# Substitutions in a minibinder against a Wzt C-terminal domain-containing protein

The target was a Wzt C-terminal domain-containing protein from Flavobacteriaceae, possibly a single domain of it. Its binding site was a largely hydrophobic stretch of beta strands and the adjoining loops.

Target sequence: MTNTLNIKKADNQLILIAYQWSKSYEICNVKYAGDIDLKIDIKEGEYTGPVKVKGTVPSNPQTVNLPKGDYTLVYVGLNWGGPYNFEFEFNKKKYELLNDPNKPLVGAIWSLGNDSISFNVIKETSTVV

Starting binder, 93 residues: LREKLRELRRMVEKLYGETENPLIANFLKYALTFVDYAENGKVKEAQAALVKLQAIHRVLKEEFPDQVGEEYDEAMKLMKEVMVEAHEEAERQ

This is the structural model for those sequences.
Amino acid sequence: MTNTLNIKKADNQLILIAYQWSKSYEICNVKYAGDIDLKIDIKEGEYTGPVKVKGTVPSNPQTVNLPKGDYTLVYVGLNWGGPYNFEFEFNKKKYELLNDPNKPLVGAIWSLGNDSISFNVIKETSTVV
Amino acid sequence: LREKLRELRRMVEKLYGETENPLIANFLKYALTFVDYAENGKVKEAQAALVKLQAIHRVLKEEFPDQVGEEYDEAMKLMKEVMVEAHEEAERQ
């Protein structure tokens, strides 16, 4: 029901995007230098923009709203030099881009074998007080 | 569709030959991958590539505004047009 994202490693910059056919929504843009613990809940609502991190990491879970519907999640790592390492969990499944010391890459790093990471956003029933 | 793909490939190859920035060159190599996917009717792969390319383009334009100019904006616009036409062609099949 609620989709959960936990960014675990961002060295250097990790961007996650959810898209439908013609519309894409940036979920997060995390520029950091190693291990992190950033929690993001994806909930139904009018899109409120991505979670952006540059330096200071929020300790509390963040929220990104998306209109209801079906989405594909993709991710891009950006390496500005040196070793890179990217790891996140989405709905308790681990995804990663690990540094290959035999094939160092400066620039964009993307999943070449990205299996479709599909998810849906549905309106949750609220508990009225 | 194929005429736009030929134009897009020429634009990307020209830009690739002009840049000495390895991050921009890496982006342009991925743009050629998009063109390959679209030329071969791999619509889902092309769409995923386009979404990633849009994100990378935004970052590169912010970081290297003097090197990522209007020709890159034109290339991104053409990729979107190609994506619409490729999707429409796939629906007719």

Helix 3 of the binder lay across the strands, meeting target residues Ile15, Ile17, Tyr19, Val74, Val76 and Leu78. Helix 2 reached target Trp80 and the loop from Val106 to Trp110, while helix 4 touched target Trp21. All structures and outcomes here were computed, and none was tested experimentally. Each variant was built on the incumbent, the best design up to that point, and compared with it.

Variant 1. I56M, V84W and H87I came together. Binder Ile56 had rested on target Val76 and Ala108, Val84 had grazed target Trp21, and His87 had both packed against and hydrogen-bonded to that tryptophan. Predicted binding was judged worse than the incumbent's. Met56 moved to target Trp110, Trp84 found no steady partner, and Ile87 kept the packing without the hydrogen bond. The change at either 56 or 87 could have been costly.

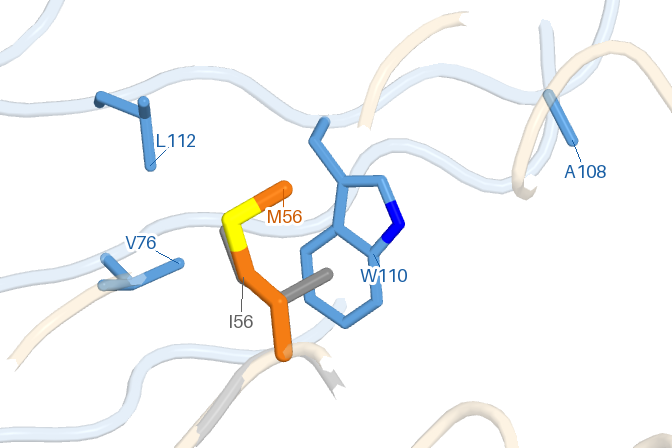
Binder substitution I56M, with the old side chain in gray, the new one in orange, and target Val76, Ala108, Trp110 and Leu112 in blue. These views use one predicted model apiece and draw its polar contacts as dashes; the text goes by what most predictions agree on, which may be fewer bonds.

Variant 2. A48I, K52R and I56V all fell in helix 3. Ala48 had brushed target Tyr19 and Val74, Lys52 had lain on Val74 and Val76, and Ile56 on Val76 and Ala108. The prediction was a poorer binder. Ile48 met target Val74, Val56 added Leu78, and Arg52 formed a salt bridge with Asp115 and a hydrogen bond to the Tyr75 backbone. These attractive contacts did not explain the result, a warning against judging a design by its new interactions alone.

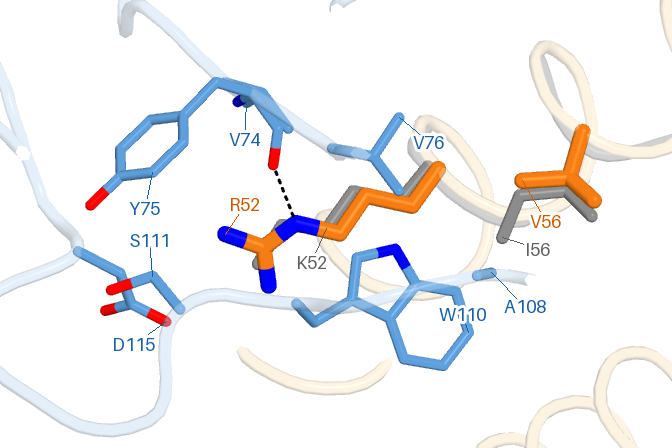
K52R and I56V near target Val74, Tyr75, Val76, Ala108 and Asp115.

Variant 3. N26M, V51M and Q54L were combined. Binder Asn26 had hydrogen-bonded to the target's Ala108 backbone and touched Trp110. Val51 had sat among target Ile17, Tyr19, Ser24 and Val74, and Gln54 had just reached Ser24. The computed effect on binding was strongly unfavorable. No reliable pose emerged, so crowding by the longer methionine at 51 was only one possible cause.

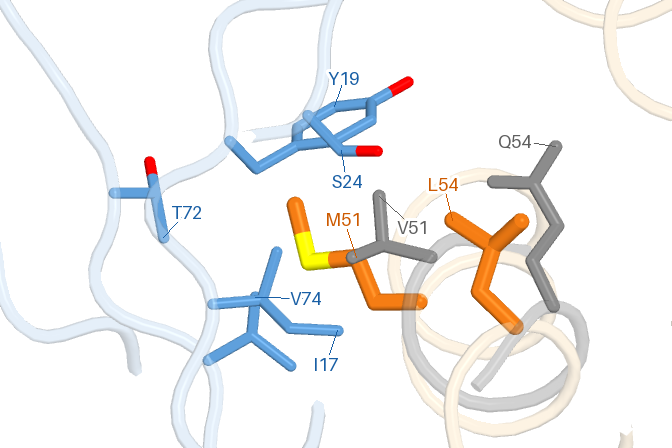
V51M and Q54L near target Ile17, Tyr19, Ser24 and Val74.

Variant 4. V51W replaced the same valine on the target's strands, and V84R replaced the one that skimmed target Trp21. Modelled binding came out worse. Trp51 touched target Tyr19, Thr72 and Val74, with a backbone hydrogen bond to Tyr19, but gave up Ile17 and Ser24. Arg84 made no lasting contact. The indole may have been too bulky for the space valine had filled.

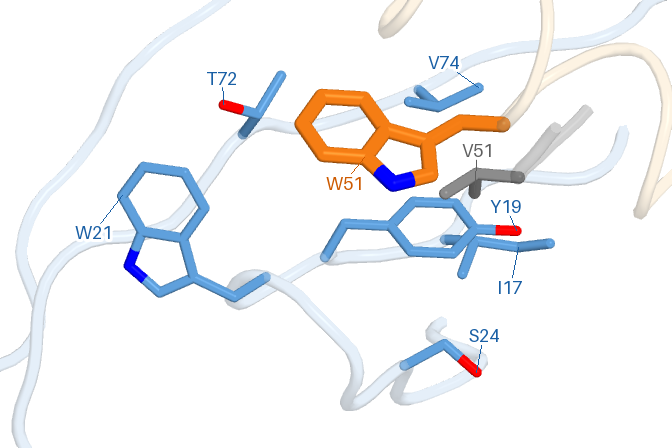
V51W among target Ile17, Tyr19, Ser24, Thr72 and Val74.

Variant 5. P22I and K52N changed a helix 2 proline at the edge of target Val106 and the lysine lying across target Val74 and Val76. This was expected to be a weaker binder than the incumbent. Ile22 packed against Val106, but Asn52 retained only Val74, and new contacts elsewhere with target Asn114 did not compensate. Lysine's long hydrocarbon stem may have covered the valines better than a short amide could.

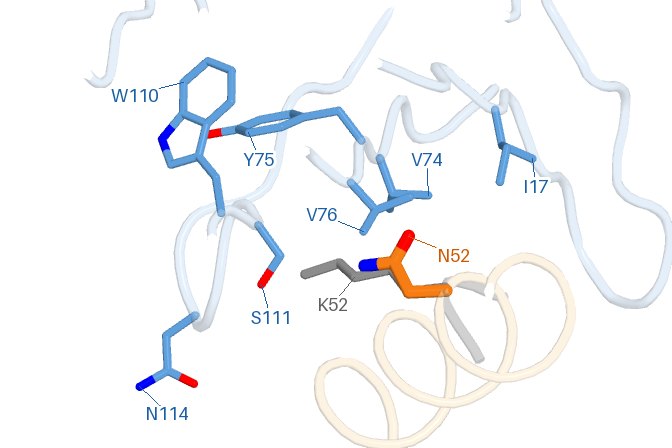
K52N near target Val74, Val76, Ser111 and Asn114.

Variant 6. N26W and A48L enlarged binder Asn26, the partner of target Ala108 and Trp110, and Ala48, which had lightly touched target Tyr19 and Val74. The predicted effect was unfavorable. Trp26 lay on target Gly107 and Ala108 without the backbone hydrogen bond, and Leu48 met Tyr19. Binder Tyr30 also left target Trp110. The added bulk perhaps disturbed the fit along this loop.

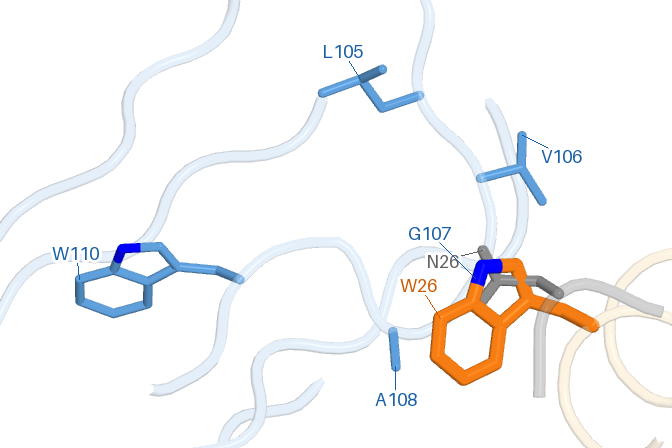
N26W beside target Gly107, Ala108 and Trp110.

Variant 7. N26Y alone replaced the asparagine that bonded to the target's Ala108 backbone and leaned on Trp110. Binding was predicted to be worse. Tyr26 kept a hydrogen bond to that backbone and covered Gly107 and Ala108, but neither it nor binder Tyr30 now packed against Trp110. Preserving the bond was thus not enough, and the ring may have fitted poorly with its neighbours in this design.

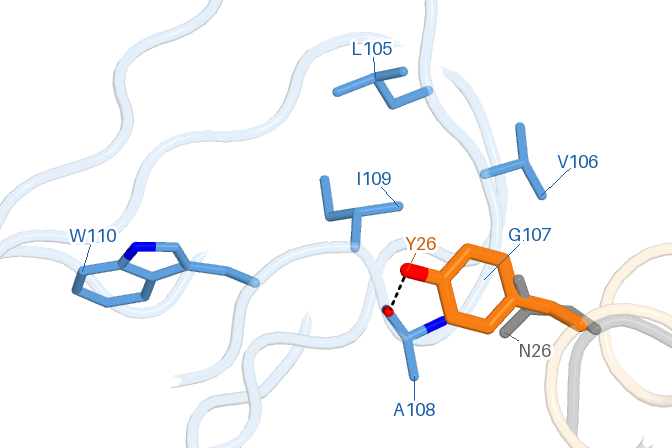
N26Y beside target Gly107, Ala108, Ile109 and Trp110.

Variant 8. L23Q was paired with I56M. Binder Leu23 had nestled against target Trp80, Val106 and Gly107, and Ile56 against Val76 and Ala108. The pair gave a poorer predicted binder. Both new residues kept those partners, although binder Tyr30 again lost target Trp110. A polar amide in a greasy spot, or a flexible chain replacing a branched one, might have accounted for the decline.

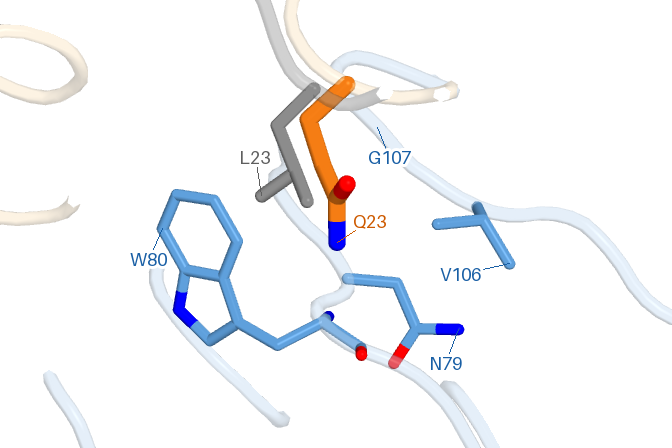
L23Q near target Asn79, Trp80, Val106 and Gly107.

Variant 9. Q47M changed a helix 3 glutamine that had packed against target Tyr19 and Trp21 and hydrogen-bonded to the backbone of Gln20 and Trp21. The computed effect was favorable, and this variant became the incumbent. Met47 kept both aromatic partners without the hydrogen bonds. Binder Met83 joined it on Trp21, while Val59 left target Leu78. Methionine's polarizable sulfur suits aromatic rings, which probably outweighed bonds that water could also supply.

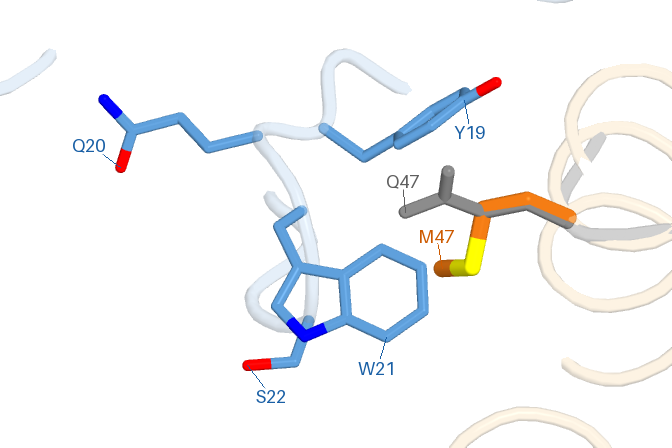
Q47M beside target Tyr19, Gln20 and Trp21.

Variant 10. N26Y, Y30I and V59Q were added to the Q47M design. There, binder Asn26 had touched target Gly107 and bonded to the Ala108 backbone, Tyr30 had rested on Leu112, and Val59 on Trp80. Predicted binding was judged better, and all three were carried forward. Tyr26 lay on target Ala108 and Ile109, and Ile30 kept Leu112. Gln59 hydrogen-bonded to target Gln13 while contacting Ile15, Leu78 and Trp80. Binder Pro22 and Leu60 also settled onto target Val106 and Trp80, respectively. Since N26Y alone had fared worse, either its companions supplied the gain or the tyrosine needed this new setting.

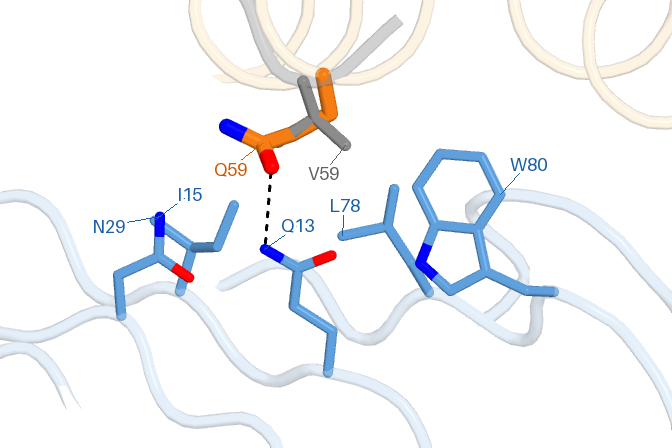
V59Q among target Gln13, Ile15, Leu78 and Trp80.

Variant 11. I56V shortened the isoleucine on target Val76 and Ala108, and Q59H replaced the glutamine bonded to target Gln13. The prediction was a far poorer binder. Its placement was too uncertain for contacts to be read. Valine may have underfilled its space, or the rigid imidazole may have lacked glutamine's ability to bend toward its partner.

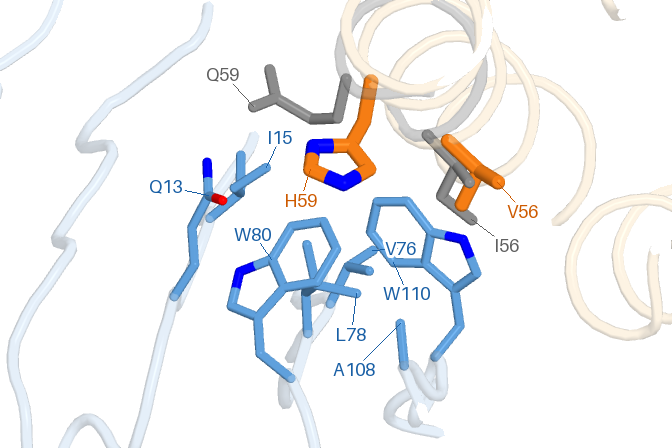
Q59H and I56V near target Gln13, Val76, Trp80 and Ala108.

Variant 12. I30L and H87R altered the isoleucine on target Leu112 and the histidine that packed against and bonded to target Trp21. The modelled effect was strongly unfavorable. Leu30 only grazed target Ser111 and Leu112, and Arg87 stayed on Trp21 without the hydrogen bond. A backbone hydrogen bond between binder Ala48 and target Tyr19 also disappeared. A looser fit at both substituted sites was a plausible cause.

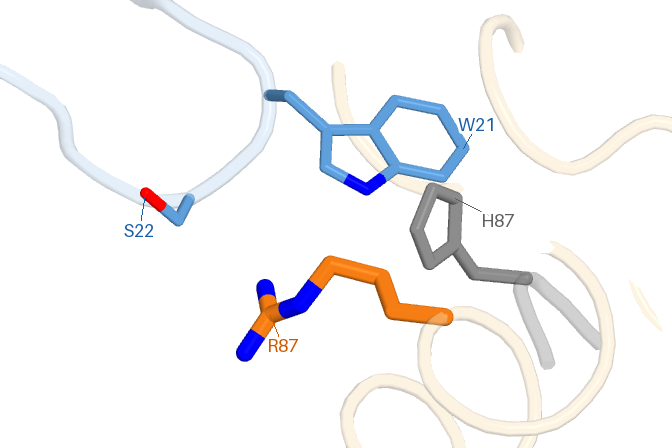
H87R beside target Trp21 and Ser22.

Variant 13. F64I and H87I removed two binder rings, loop residue Phe64 from target Trp80 and His87 from target Trp21. Binding was predicted to be far worse. Ile64 hardly reached Trp80, and Ile87 touched Trp21 but could not hydrogen-bond. Contacts shifted elsewhere, with gains at target Ile17 and Ile109 and losses at Ala108 and Leu112. Flat rings probably matched the tryptophans better than branched chains did.

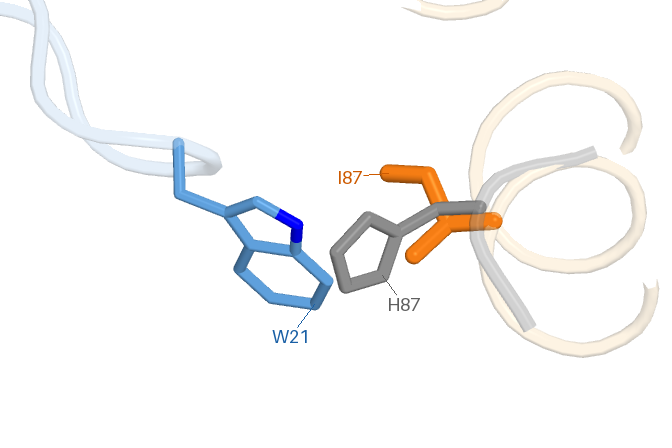
H87I beside target Trp21.

Variant 14. Q59L and F64E changed two binder residues that lay on target Trp80, of which Gln59 also bonded to target Gln13. This was expected to be a much weaker binder, and no dependable bound arrangement was found. Leucine could not have made the hydrogen bond, and glutamate would have put a charge beside the indole, so either might have been responsible.

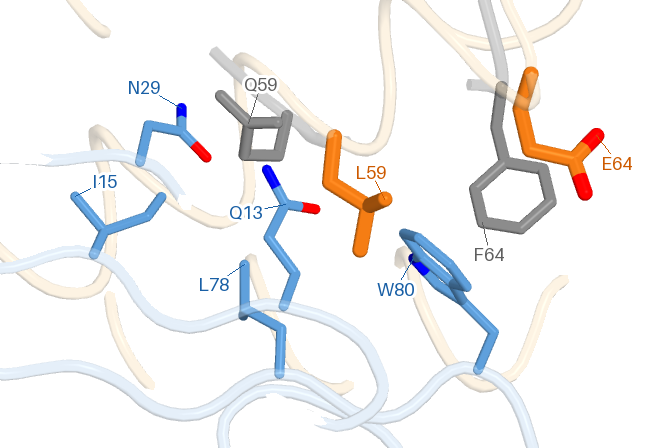
Q59L and F64E near target Gln13, Ile15, Leu78 and Trp80.

Variant 15. I30L and M47Y replaced the isoleucine on target Leu112 and the methionine on target Tyr19 and Trp21. The computed effect was strongly unfavorable. Both new residues kept those partners, but binder Met83 left Trp21 and the backbone bond between binder Ala48 and Tyr19 was lost. The stiff tyrosine may have disrupted packing around Trp21, though I30L, shared with variant 12, was also suspect.

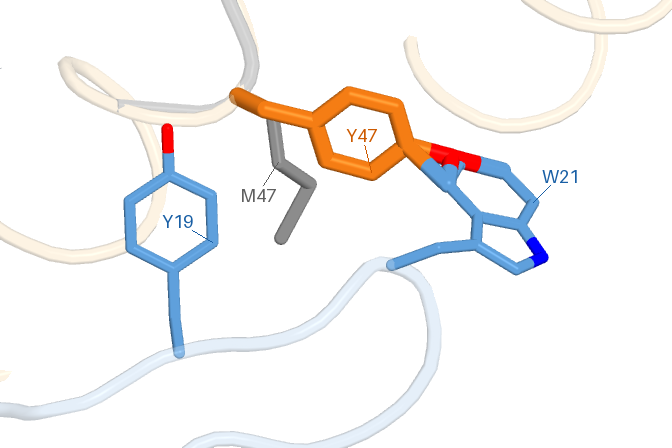
M47Y beside target Tyr19 and Trp21.

Variant 16. I56M was made alone, at the helix 3 position resting on target Val76 and Ala108. Predicted binding was judged far worse, and the binder could not be placed with confidence. This time the loss belonged to one substitution. Both side chains are hydrophobic and similar in volume, so isoleucine's compact, branched shape was probably what mattered.

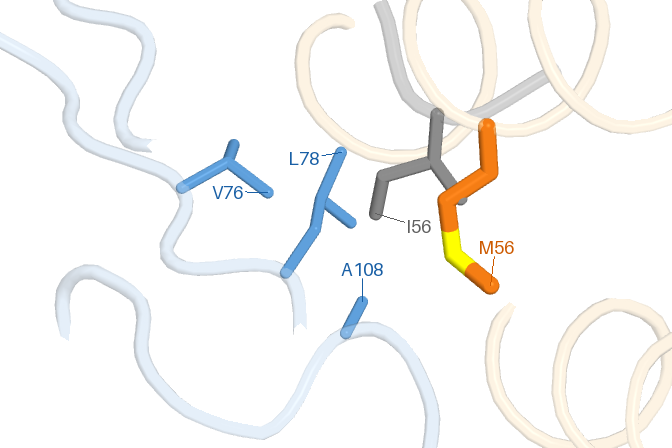
I56M near target Val76, Leu78 and Ala108.

Variant 17. L23M and F64Y changed two binder neighbours of target Trp80, with Leu23 also touching target Val106 and Gly107. The prediction was a better binder, which became the incumbent. Met23 kept leucine's partners and added target Asn79, while Tyr64 stayed on Trp80. Binder Tyr26 gained target Gly107 and Ala55 gained Ile17, although Gln59 left Leu78. The backbone bond between binder Ala48 and target Tyr19 vanished here too, so it was apparently dispensable. Methionine's reach may have helped, but its share could not be separated from the tyrosine's.

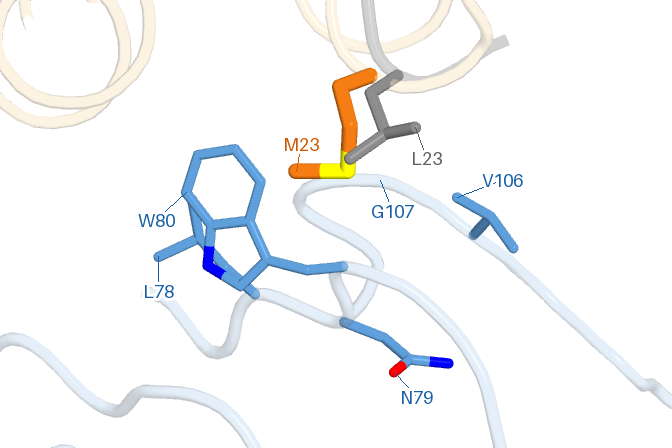
L23M near target Asn79, Trp80, Val106 and Gly107.

Variant 18. I30W alone enlarged the helix 2 residue lying on target Leu112. The predicted effect was strongly unfavorable. Trp30 hydrogen-bonded to the target's Ala108 backbone and packed against Ser111 and Leu112. However, binder Thr33 lost Leu112, Lys52 lost a hydrogen bond to target Asn114, and Ala55 lost target Ile17. The large ring seemed to win its contacts by prying other residues away.

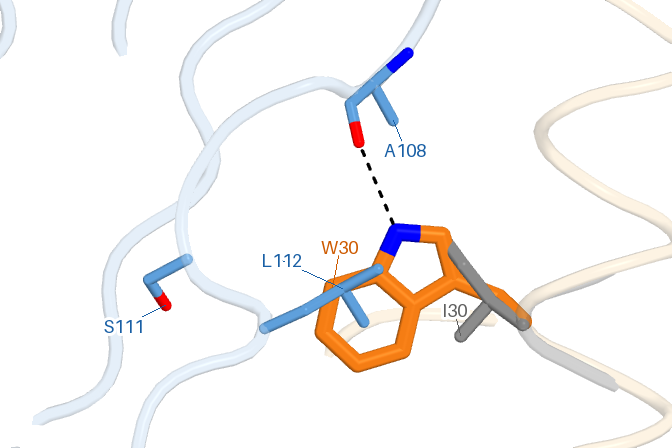
I30W beside target Ala108, Ser111 and Leu112.

Variant 19. M23L reversed the substitution that had reached target Asn79, and V84K changed a helix 4 valine with no steady target partner. Modelled binding came out far worse. Leu23 held target Trp80, Val106 and Gly107 but not Asn79, and binder Ala55 left target Ile17. Lys84 made no lasting contact, which pointed toward Met23 as the important residue, although an indirect effect of the new charge remained possible.

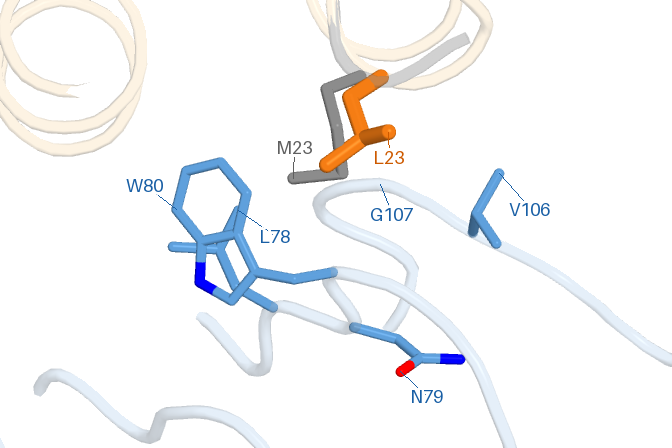
M23L near target Asn79, Trp80, Val106 and Gly107.

The best design overall was variant 17, carrying L23M, N26Y, Y30I, Q47M, V59Q and F64Y. It was predicted to bind far better than the starting design, and its interface was modelled with confidence.

Final binder sequence: LREKLRELRRMVEKLYGETENPMIAYFLKIALTFVDYAENGKVKEAMAALVKLQAIHRQLKEEYPDQVGEEYDEAMKLMKEVMVEAHEEAERQ

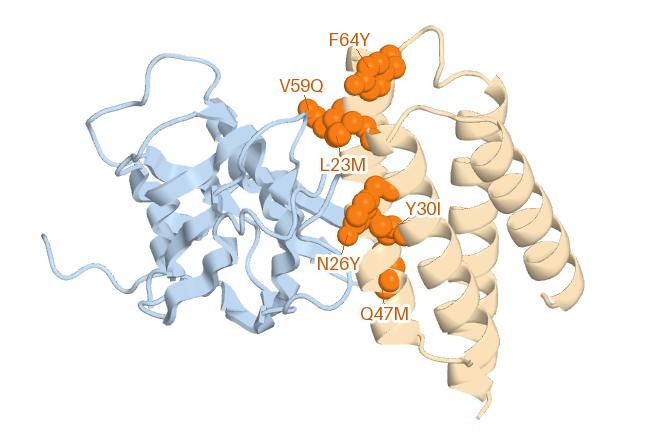
The final complex, with the target in pale blue, the binder in pale orange, and side chains that differ from the start as orange spheres.

Over the target's strands, the predictions favored compact hydrophobic side chains at binder Val51, Ala55 and Ile56, flanked by long polar ones. Binder Lys52 covered target Val74 and Val76 while bonding to Asn114 and the Ser111 backbone, Arg58 paired with target Glu26, and Gln59 bonded to target Gln13.

At the target's tryptophans, they favored methionines and rings: binder Met47, Met83 and His87 around Trp21, and Met23 and Tyr64, alongside Leu60, around Trp80. Along the target loop from Gly107 to Leu112, they favored binder Ile30 with Tyr26, a tyrosine that succeeded only in combination. Of the retained substitutions, only Q47M was shown to improve predicted binding by itself.

The clearest things to avoid were methionine at binder position 56 and tryptophan at 30. Combined variants also argued, less directly, against bulk at 51, a shorter chain at 52 or 56, replacing Gln59, and removing the rings at 64 and 87. Throughout, the predictions favored side chains that fitted alongside their neighbours over those that merely added contacts.